Scientist: The target is an Imm32 family immunity protein from Micromonosporaceae, possibly a single domain of it.

Target sequence: MDELRHCRLSVDNGELQLAGPPSALRALSQYLRRPAETWNVAITNGSVSQEVSSGPLLVSLRGVTTLHFSGGRQFLDIVWDALDGVAEQAMTADDRSINRHQHIEYFPGDEYRSPDSVPLVIVADWPE

Starting nanobody, numbered sequentially like the target: EVQLVESGGGLVQAGGSLRLSCVASGIILKNYLLAWYRQPPGNERDWVATIFISSINYADSVKGRFTVSRDNAKNTLYLQMNSLEPEDTATYYCWDFQTEIWGQGTLVTVSS

Structure prediction before any mutation:
């Protein structure tokens, strides 16, 4: 299914955005939750990859425009749950003109996210 | 309006070093995803390096020899090129992901 082609990356003032319609975000979450394989999946203007490791969630860029997630599965859940949650909020909202979003970023004292992460926002939007 | 202007290219002997600059206007470099590309004569543009916030990445062919850095006060991106080889001969470009703007390029020629 080529649903993931509707996901796209953008940058706004120090934040990386991963945006797509709710169905695309859910498809990506389902893909990333699959058992212990390294993945690199193409999206509109880049790719998303994941590597299961043992550390806290690290959100980074690799290659040219590959959005990379690494960490223990219990920390990668932060990304998977955000994709599903933003998609669900958008699907249940009365007003499609308002984009739903969730930040994934490090705060001091955070044991779940690496301080080396780039700031990420997951955005559900609707194609016009 | 976003502009990127590269400089610092020239002729250098194999094994030598050169530092390229990319001066930006219209964006604050530290907050955007920037890359260096190069186009060897008669070939397509090849990715060299990317920098965004804490993420810095290099193509395998330049890893260990090239270093990306920036000077936020001068809004300038740098590419330090060491241990240059004739295969590094190319026009070097800086590129902004969000705007898709390219600089005009600066030519690097590495002689044997």

All structures and effects on binding here are computed, not measured.

Scientist: Tell me if p.Asn31Val/p.Asn57Trp compromises predicted binding.

Colleague: Yes, severely. The binder's Asn31, in CDR1, hydrogen-bonds to target Asn13 and Gly14, while its Asn57, in CDR2, bonds to the backbone of target Leu61. Both replacements are greasier, but with no reliable pose for the variant, neither can be singled out.

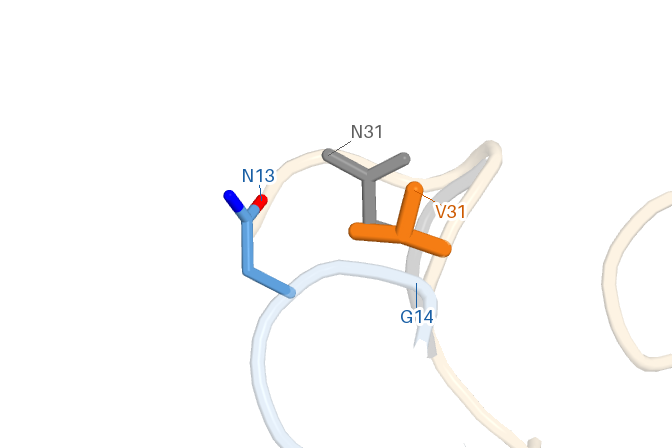
p.Asn31Val laid onto the earlier design's pose near target Asn13 and Gly14, with the old side chain gray, the new one orange and target residues blue. Here and below, any dashes link polar atoms that lie close in one sampled model; the description keeps to bonds found in a majority of the models.

Scientist: Is it true that p.Thr50Phe/p.Gln98Met is predicted to bind more poorly than the best design so far?

Colleague: Yes, the prediction is far poorer. The binder's Thr50 in CDR2 and Gln98 in CDR3 hydrogen-bond to the target backbone at Gly63 and Val11, respectively. The new side chains are nonpolar, which may matter, but no dependable pose emerges.

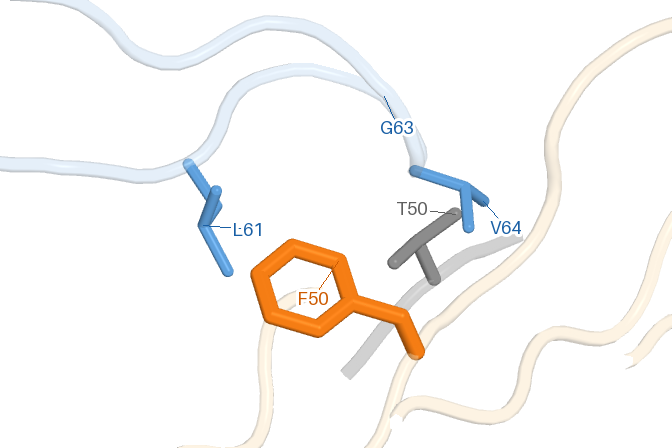
p.Thr50Phe with target Leu61, Gly63 and Val64.

Scientist: What's p.Asn31Arg/p.Ile53Ser likely to do to binding?

Colleague: It is expected to diminish it. The binder's Arg31 keeps the hydrogen bonds to target Asn13 and Gly14 but packs less against Gly14. In CDR2, Ile53 rests on target Val118 and Pro119, whereas the smaller Ser53 only grazes Pro119. Lost packing is a plausible cost.

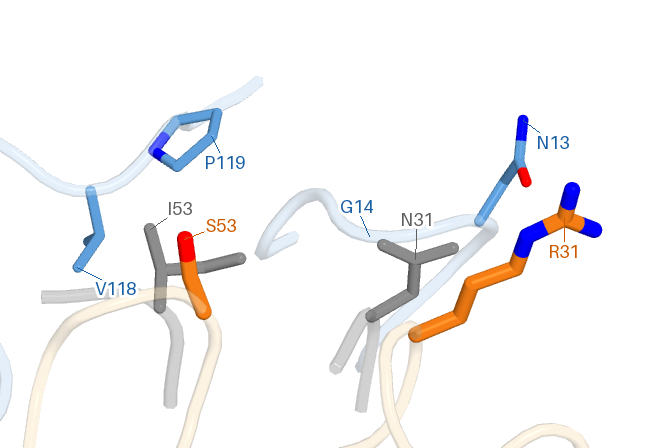
p.Asn31Arg/p.Ile53Ser with target Asn13, Gly14, Val118 and Pro119.

Scientist: Does p.Leu33Asn/p.Ser54Thr compromise binding?

Colleague: Yes, heavily, according to the prediction, and the pose becomes uncertain. The binder's Leu33, in CDR1, lies against target Leu61, a hydrophobic partner that probably suits asparagine poorly. But Ser54, which bonds to the backbone of target Asp116, changes too.

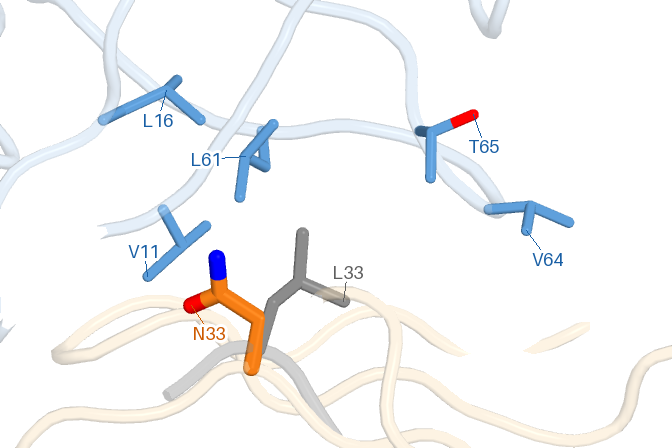
p.Leu33Asn laid onto the earlier design's pose, with target Val11, Leu16, Leu61, Val64 and Thr65.

Scientist: Would you expect p.Asn31Asp/p.Ser54Gly to bind more poorly?

Colleague: Yes, much more poorly, as modelled. Aspartate replaces the amide beside target Asn13 with a negative charge, and glycine removes the hydroxyl near target Asp116. Without a trustworthy pose, the cause stays open, and the starting design remains the best so far.

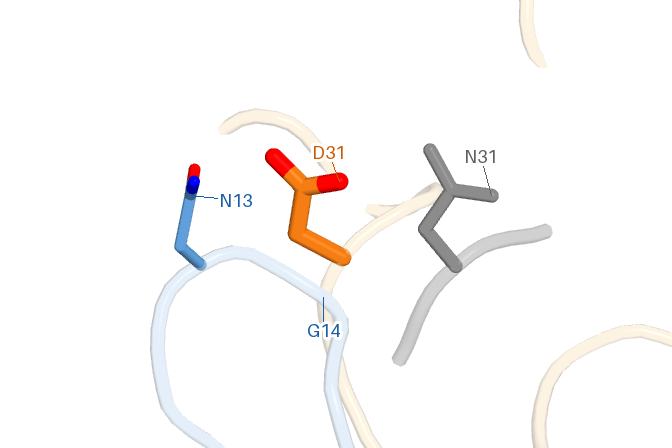
p.Asn31Asp with target Asn13 and Gly14.

Scientist: What's the likely effect of p.Ile53Arg/p.Ser55Val?

Colleague: Binding is predicted to weaken. The binder's Arg53 trades packing on target Val118 and Pro119 for a hydrogen bond to the Gly14 backbone. In CDR2, Ser55 bonds to the backbone of target Leu61, but Val55 has no polar group and only brushes it. The binder's Ser54 also loses its bond, and a new one from Asn57 to target Gly63 apparently cannot compensate.

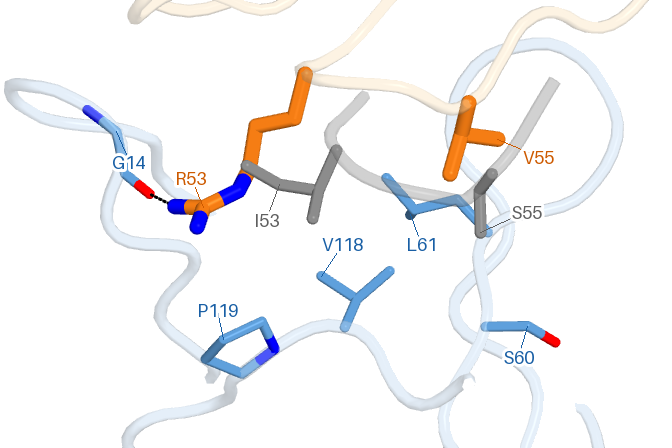
p.Ile53Arg/p.Ser55Val with target Gly14, Ser60, Leu61, Val118 and Pro119.

Scientist: Tell me if p.Tyr32Ser/p.Ser55Asn compromises binding.

Colleague: It doesn't; predicted binding strengthens, making this the best design so far, and both mutations carry forward. Asn55 keeps the bond to the target's Leu61 backbone and also reaches Val118. Ser32, in CDR1, gives up the tyrosine's packing on target Val11 and Asn13. The binder's Ile53 leaves target Val118 and Pro119, and Ser54 releases target Asp116, so those contacts seem dispensable here. The longer reach of Asn55 may help, though this step cannot separate the mutations.

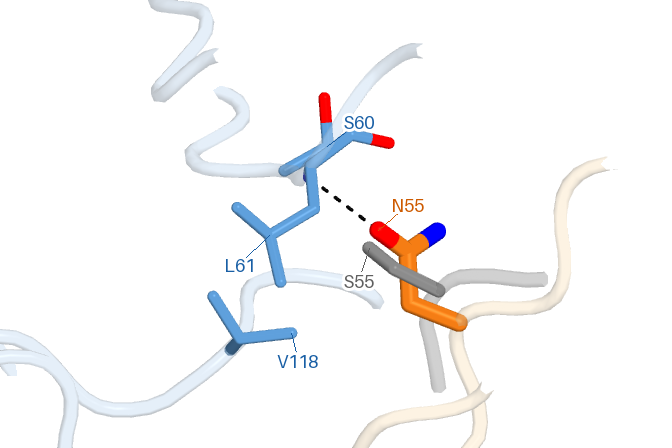
p.Ser55Asn with target Ser60, Leu61 and Val118.

Scientist: Is p.Asn57Trp/p.Gln98Met expected to bind more poorly than that new best design?

Colleague: Yes, it is. Trp57 still bonds to the backbone of target Leu61 but leaves Arg62. Met98 lies against target Ser10 and Val11 without glutamine's hydrogen bond, and the binder's Asn31 loses its bonds to target Asn13 and Gly14. Extra nonpolar contact seems a poor exchange for those bonds.

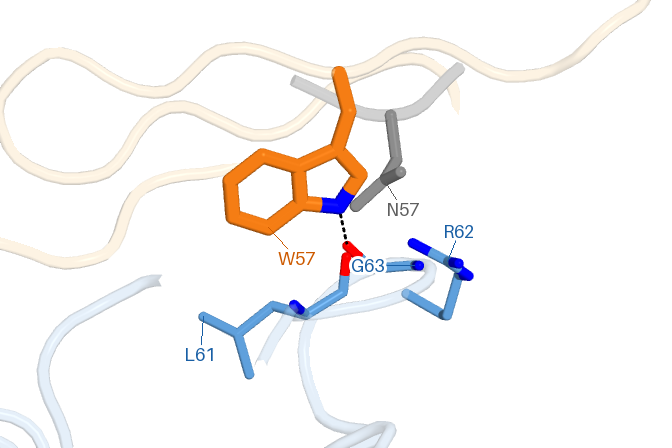
p.Asn57Trp with target Leu61, Arg62 and Gly63.

Scientist: What's p.Leu33Phe/p.Asn55Trp likely to do?

Colleague: It is expected to weaken binding greatly. Phe33 adds target Val64 and Thr65 to leucine's partners, Val11 and Leu61. Trp55 abandons target Leu61, bonding to the Asp116 backbone and lying along Ser117 to Pro119. The binder's Asn31 again loses its hydrogen bonds. The larger rings touch more but may disturb the fit.

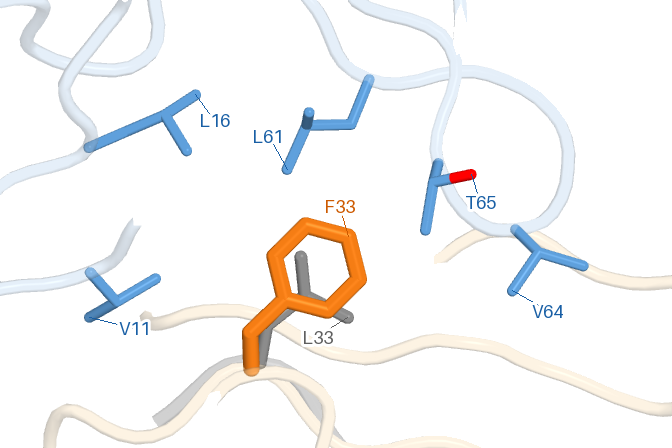
p.Leu33Phe with target Val11, Leu16, Leu61, Val64 and Thr65.

Scientist: Does p.Asn55Val/p.Asn57Ser compromise predicted binding?

Colleague: Yes, it does. Both binder asparagines hydrogen-bond to the backbone of target Leu61, and neither replacement does. Val55 retains only the contact with target Val118, and Ser57 hardly reaches target Gly63. Leaving that strand's backbone without either partner probably explains the decline.

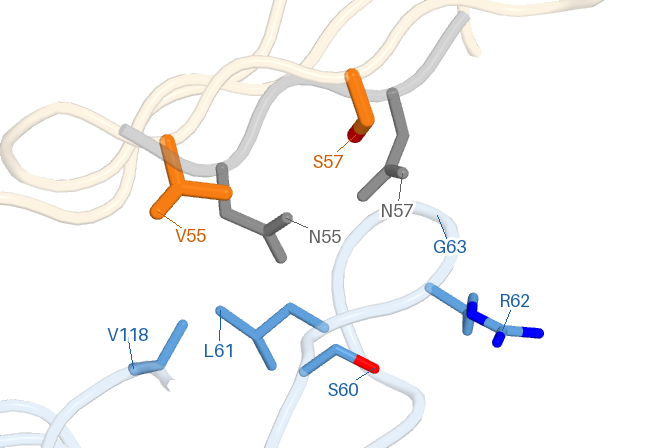
p.Asn55Val/p.Asn57Ser with target Ser60, Leu61, Arg62, Gly63 and Val118.

Scientist: Is it true that p.Ile53Lys/p.Gln98Asn is expected to bind more poorly?

Colleague: No, predicted binding is comparable, and the best design so far stands. Asn98, a shorter amide, preserves the bond to the target's Val11 backbone. Lys53 keeps isoleucine's current contact with target Gly14 and adds Pro119. That may offset the hydrogen bonds lost by the binder's Asn31.

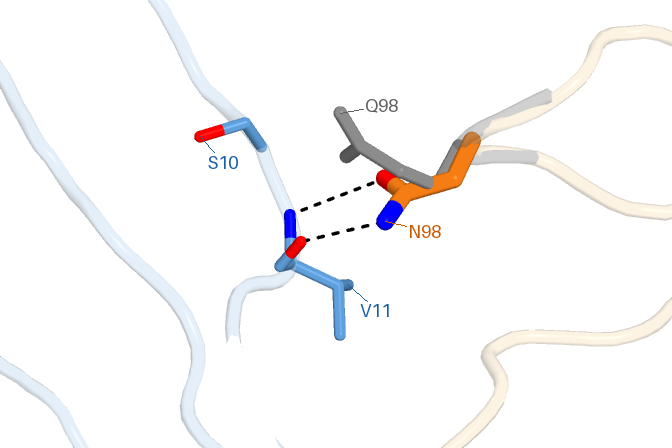
p.Gln98Asn with target Ser10 and Val11.

Scientist: What's p.Asn31Ser/p.Asn57Glu likely to do to binding?

Colleague: Little change is predicted, so neither mutation is kept. Ser31 only skims the target around Asn13 and Gly14, and Glu57 loses the bond to target Leu61 while staying against Arg62. An acid near that arginine might compensate, but the contacts don't explain why these losses are tolerated.

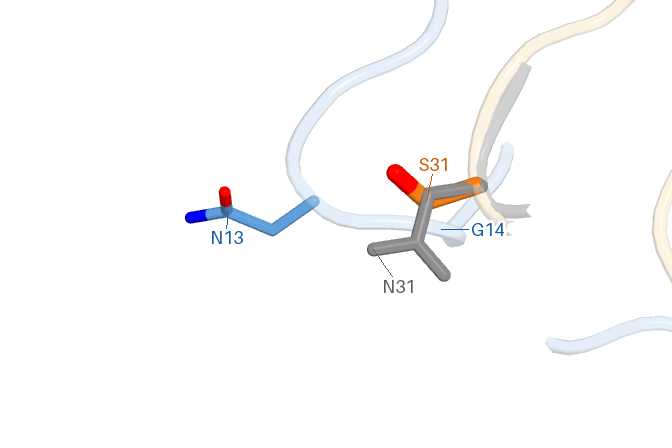
p.Asn31Ser with target Asn13 and Gly14.

Scientist: Tell me if p.Phe52Tyr/p.Asn55Ser compromises binding.

Colleague: Yes, it is predicted to suffer. The binder's Phe52, in CDR2, nestles among target Val11, Gly14, Glu15, Leu16, Leu61 and Val118. Tyr52 gains backbone bonds to Gly14 and Leu16 but packs less widely. The binder's Ser55 keeps its bond but loses its packing, and Asn31 loses its bonds. This largely hydrophobic site may prefer a plain ring, although position 55 could be responsible.

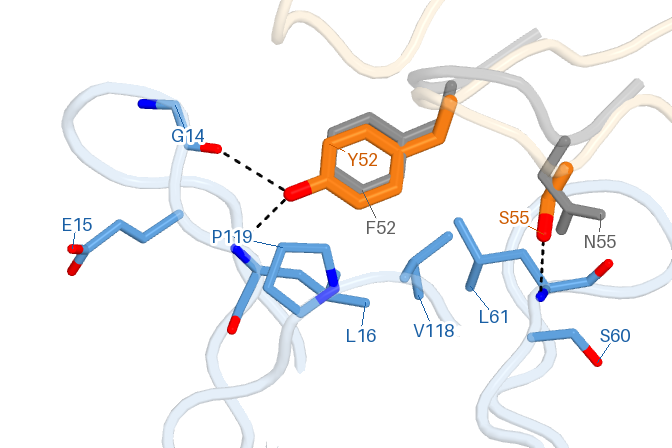
p.Phe52Tyr/p.Asn55Ser with target Gly14, Glu15, Leu16, Ser60, Leu61, Val118 and Pro119.

Scientist: Would you expect poorer binding from p.Leu33Tyr/p.Phe97Trp?

Colleague: Yes, the prediction is far poorer. The binder's Phe97, in CDR3, covers target Leu9, Ser10, Val11, Asn45 and Thr65, and its Leu33 also touches Val11. Enlarging both could crowd that patch, but there is no credible pose to confirm it.

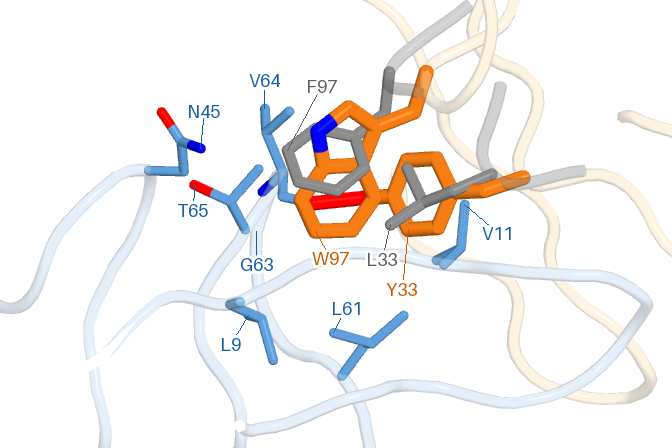
p.Leu33Tyr/p.Phe97Trp with target Leu9, Val11, Asn45, Leu61, Gly63, Val64 and Thr65.

Scientist: What's the likely effect of p.Phe52Val/p.Asn57Gln?

Colleague: A large loss of predicted binding, with no settled pose. Valine is probably too small to fill the ring's place between target Val11, Leu16 and Leu61. Glutamine also lengthens the amide beside target Arg62, so the cause could be shared.

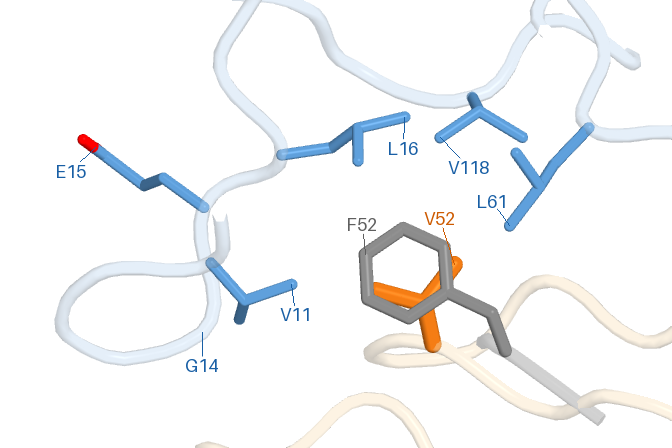
p.Phe52Val with target Val11, Gly14, Glu15, Leu16, Leu61 and Val118.

Scientist: Does p.Phe52Tyr/p.Ile53Arg compromise binding?

Colleague: Yes, predicted binding falls sharply. The pair puts a hydroxyl and a charge where two nonpolar binder side chains meet target Gly14. Each mutation has already appeared in a variant predicted to be weaker, but the pose here is too uncertain to show what goes amiss.

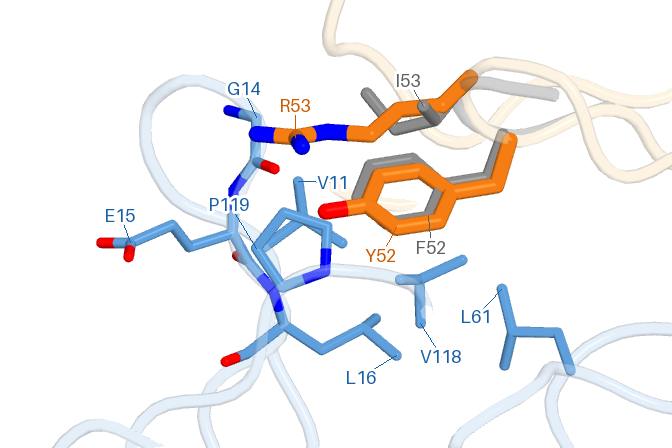
p.Phe52Tyr/p.Ile53Arg laid onto the earlier design's pose, with target Val11, Gly14, Glu15, Leu16, Leu61, Val118 and Pro119.

Scientist: Is it true that p.Asn31Lys/p.Asn57Asp is expected to bind more poorly?

Colleague: No, it is predicted to bind more strongly, and both mutations join the best design so far. Lys31 preserves the hydrogen bonds and packing with target Asn13 and Gly14. Asp57 bonds to the target backbone at Gly63 in place of Leu61 and no longer leans on Arg62. The new charges may suit their surroundings, but the contacts don't reveal which mutation helps.

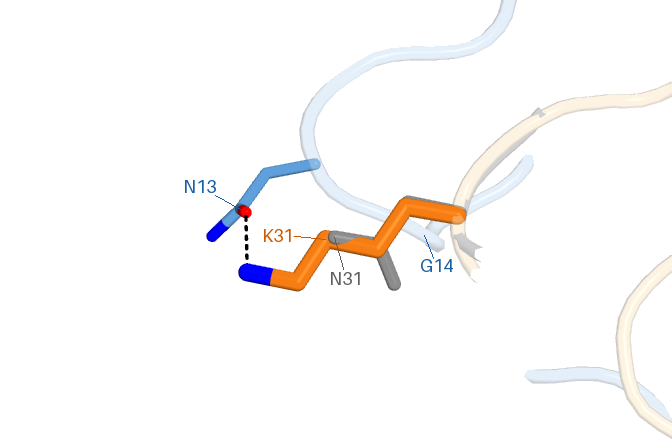
p.Asn31Lys with target Asn13 and Gly14.

Scientist: What's p.Leu33Met/p.Thr50Gln likely to do?

Colleague: It is expected to diminish binding substantially. Met33 touches target Val11 and Leu61 just as leucine does. Gln50, however, loses threonine's bond to the target's Gly63 backbone and makes only glancing contact, while the binder's Phe52 slips off target Glu15. The lost bond is the clearer suspect, though methionine may contribute.

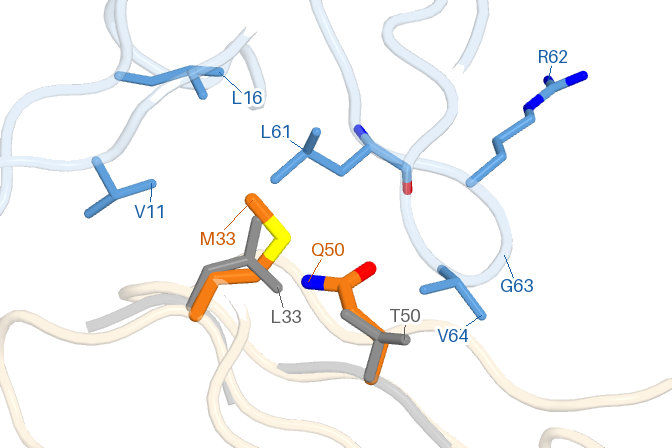
p.Leu33Met/p.Thr50Gln with target Val11, Leu16, Leu61, Arg62, Gly63 and Val64.

Scientist: Which design is best overall?

Colleague: The one carrying p.Asn31Lys/p.Tyr32Ser/p.Ser55Asn/p.Asn57Asp. Its predicted binding is far better than the starting design's, and its interface is modelled with confidence.

Final sequence: EVQLVESGGGLVQAGGSLRLSCVASGIILKKSLLAWYRQPPGNERDWVATIFISNIDYADSVKGRFTVSRDNAKNTLYLQMNSLEPEDTATYYCWDFQTEIWGQGTLVTVSS

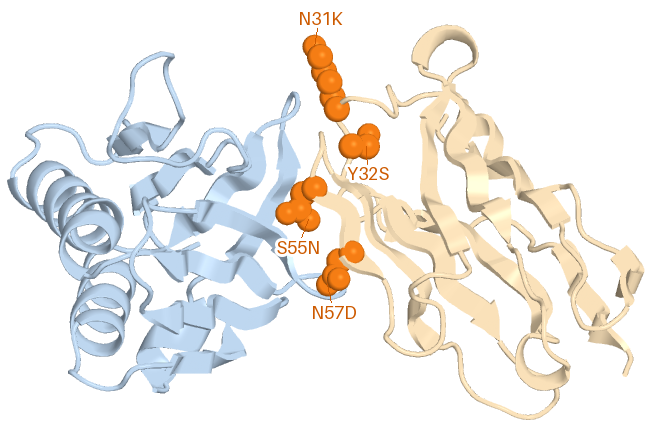
The whole final complex, with the target pale blue, the binder pale orange and the side chains that differ from the start as orange spheres.

Scientist: So what does this target want from a binder?

Colleague: The predictions favor a closely fitted hydrophobic center surrounded by hydrogen bonds to the target's backbone. The binder's Leu33 and Phe52 cover target Val11 and Leu61, Phe97 lies across Leu9 to Val11, and Trp47 and Trp95 meet Val64.

Around these, they favor small polar side chains in CDR2: Asn55 for the backbone of target Leu61, and Thr50 and Asp57 for Gly63. An amide at binder position 98 suits the target's Val11 backbone, and Lys31 fits beside target Asn13 and Gly14. Position 32 needs no aromatic ring, and position 53 can accept lysine.

They argue against resizing or adding polarity to binder positions 33, 52 and 97, replacing Thr50, or putting nonpolar side chains at 55, 57 and 98. Since every step pairs two mutations, these preferences for individual positions remain inferences.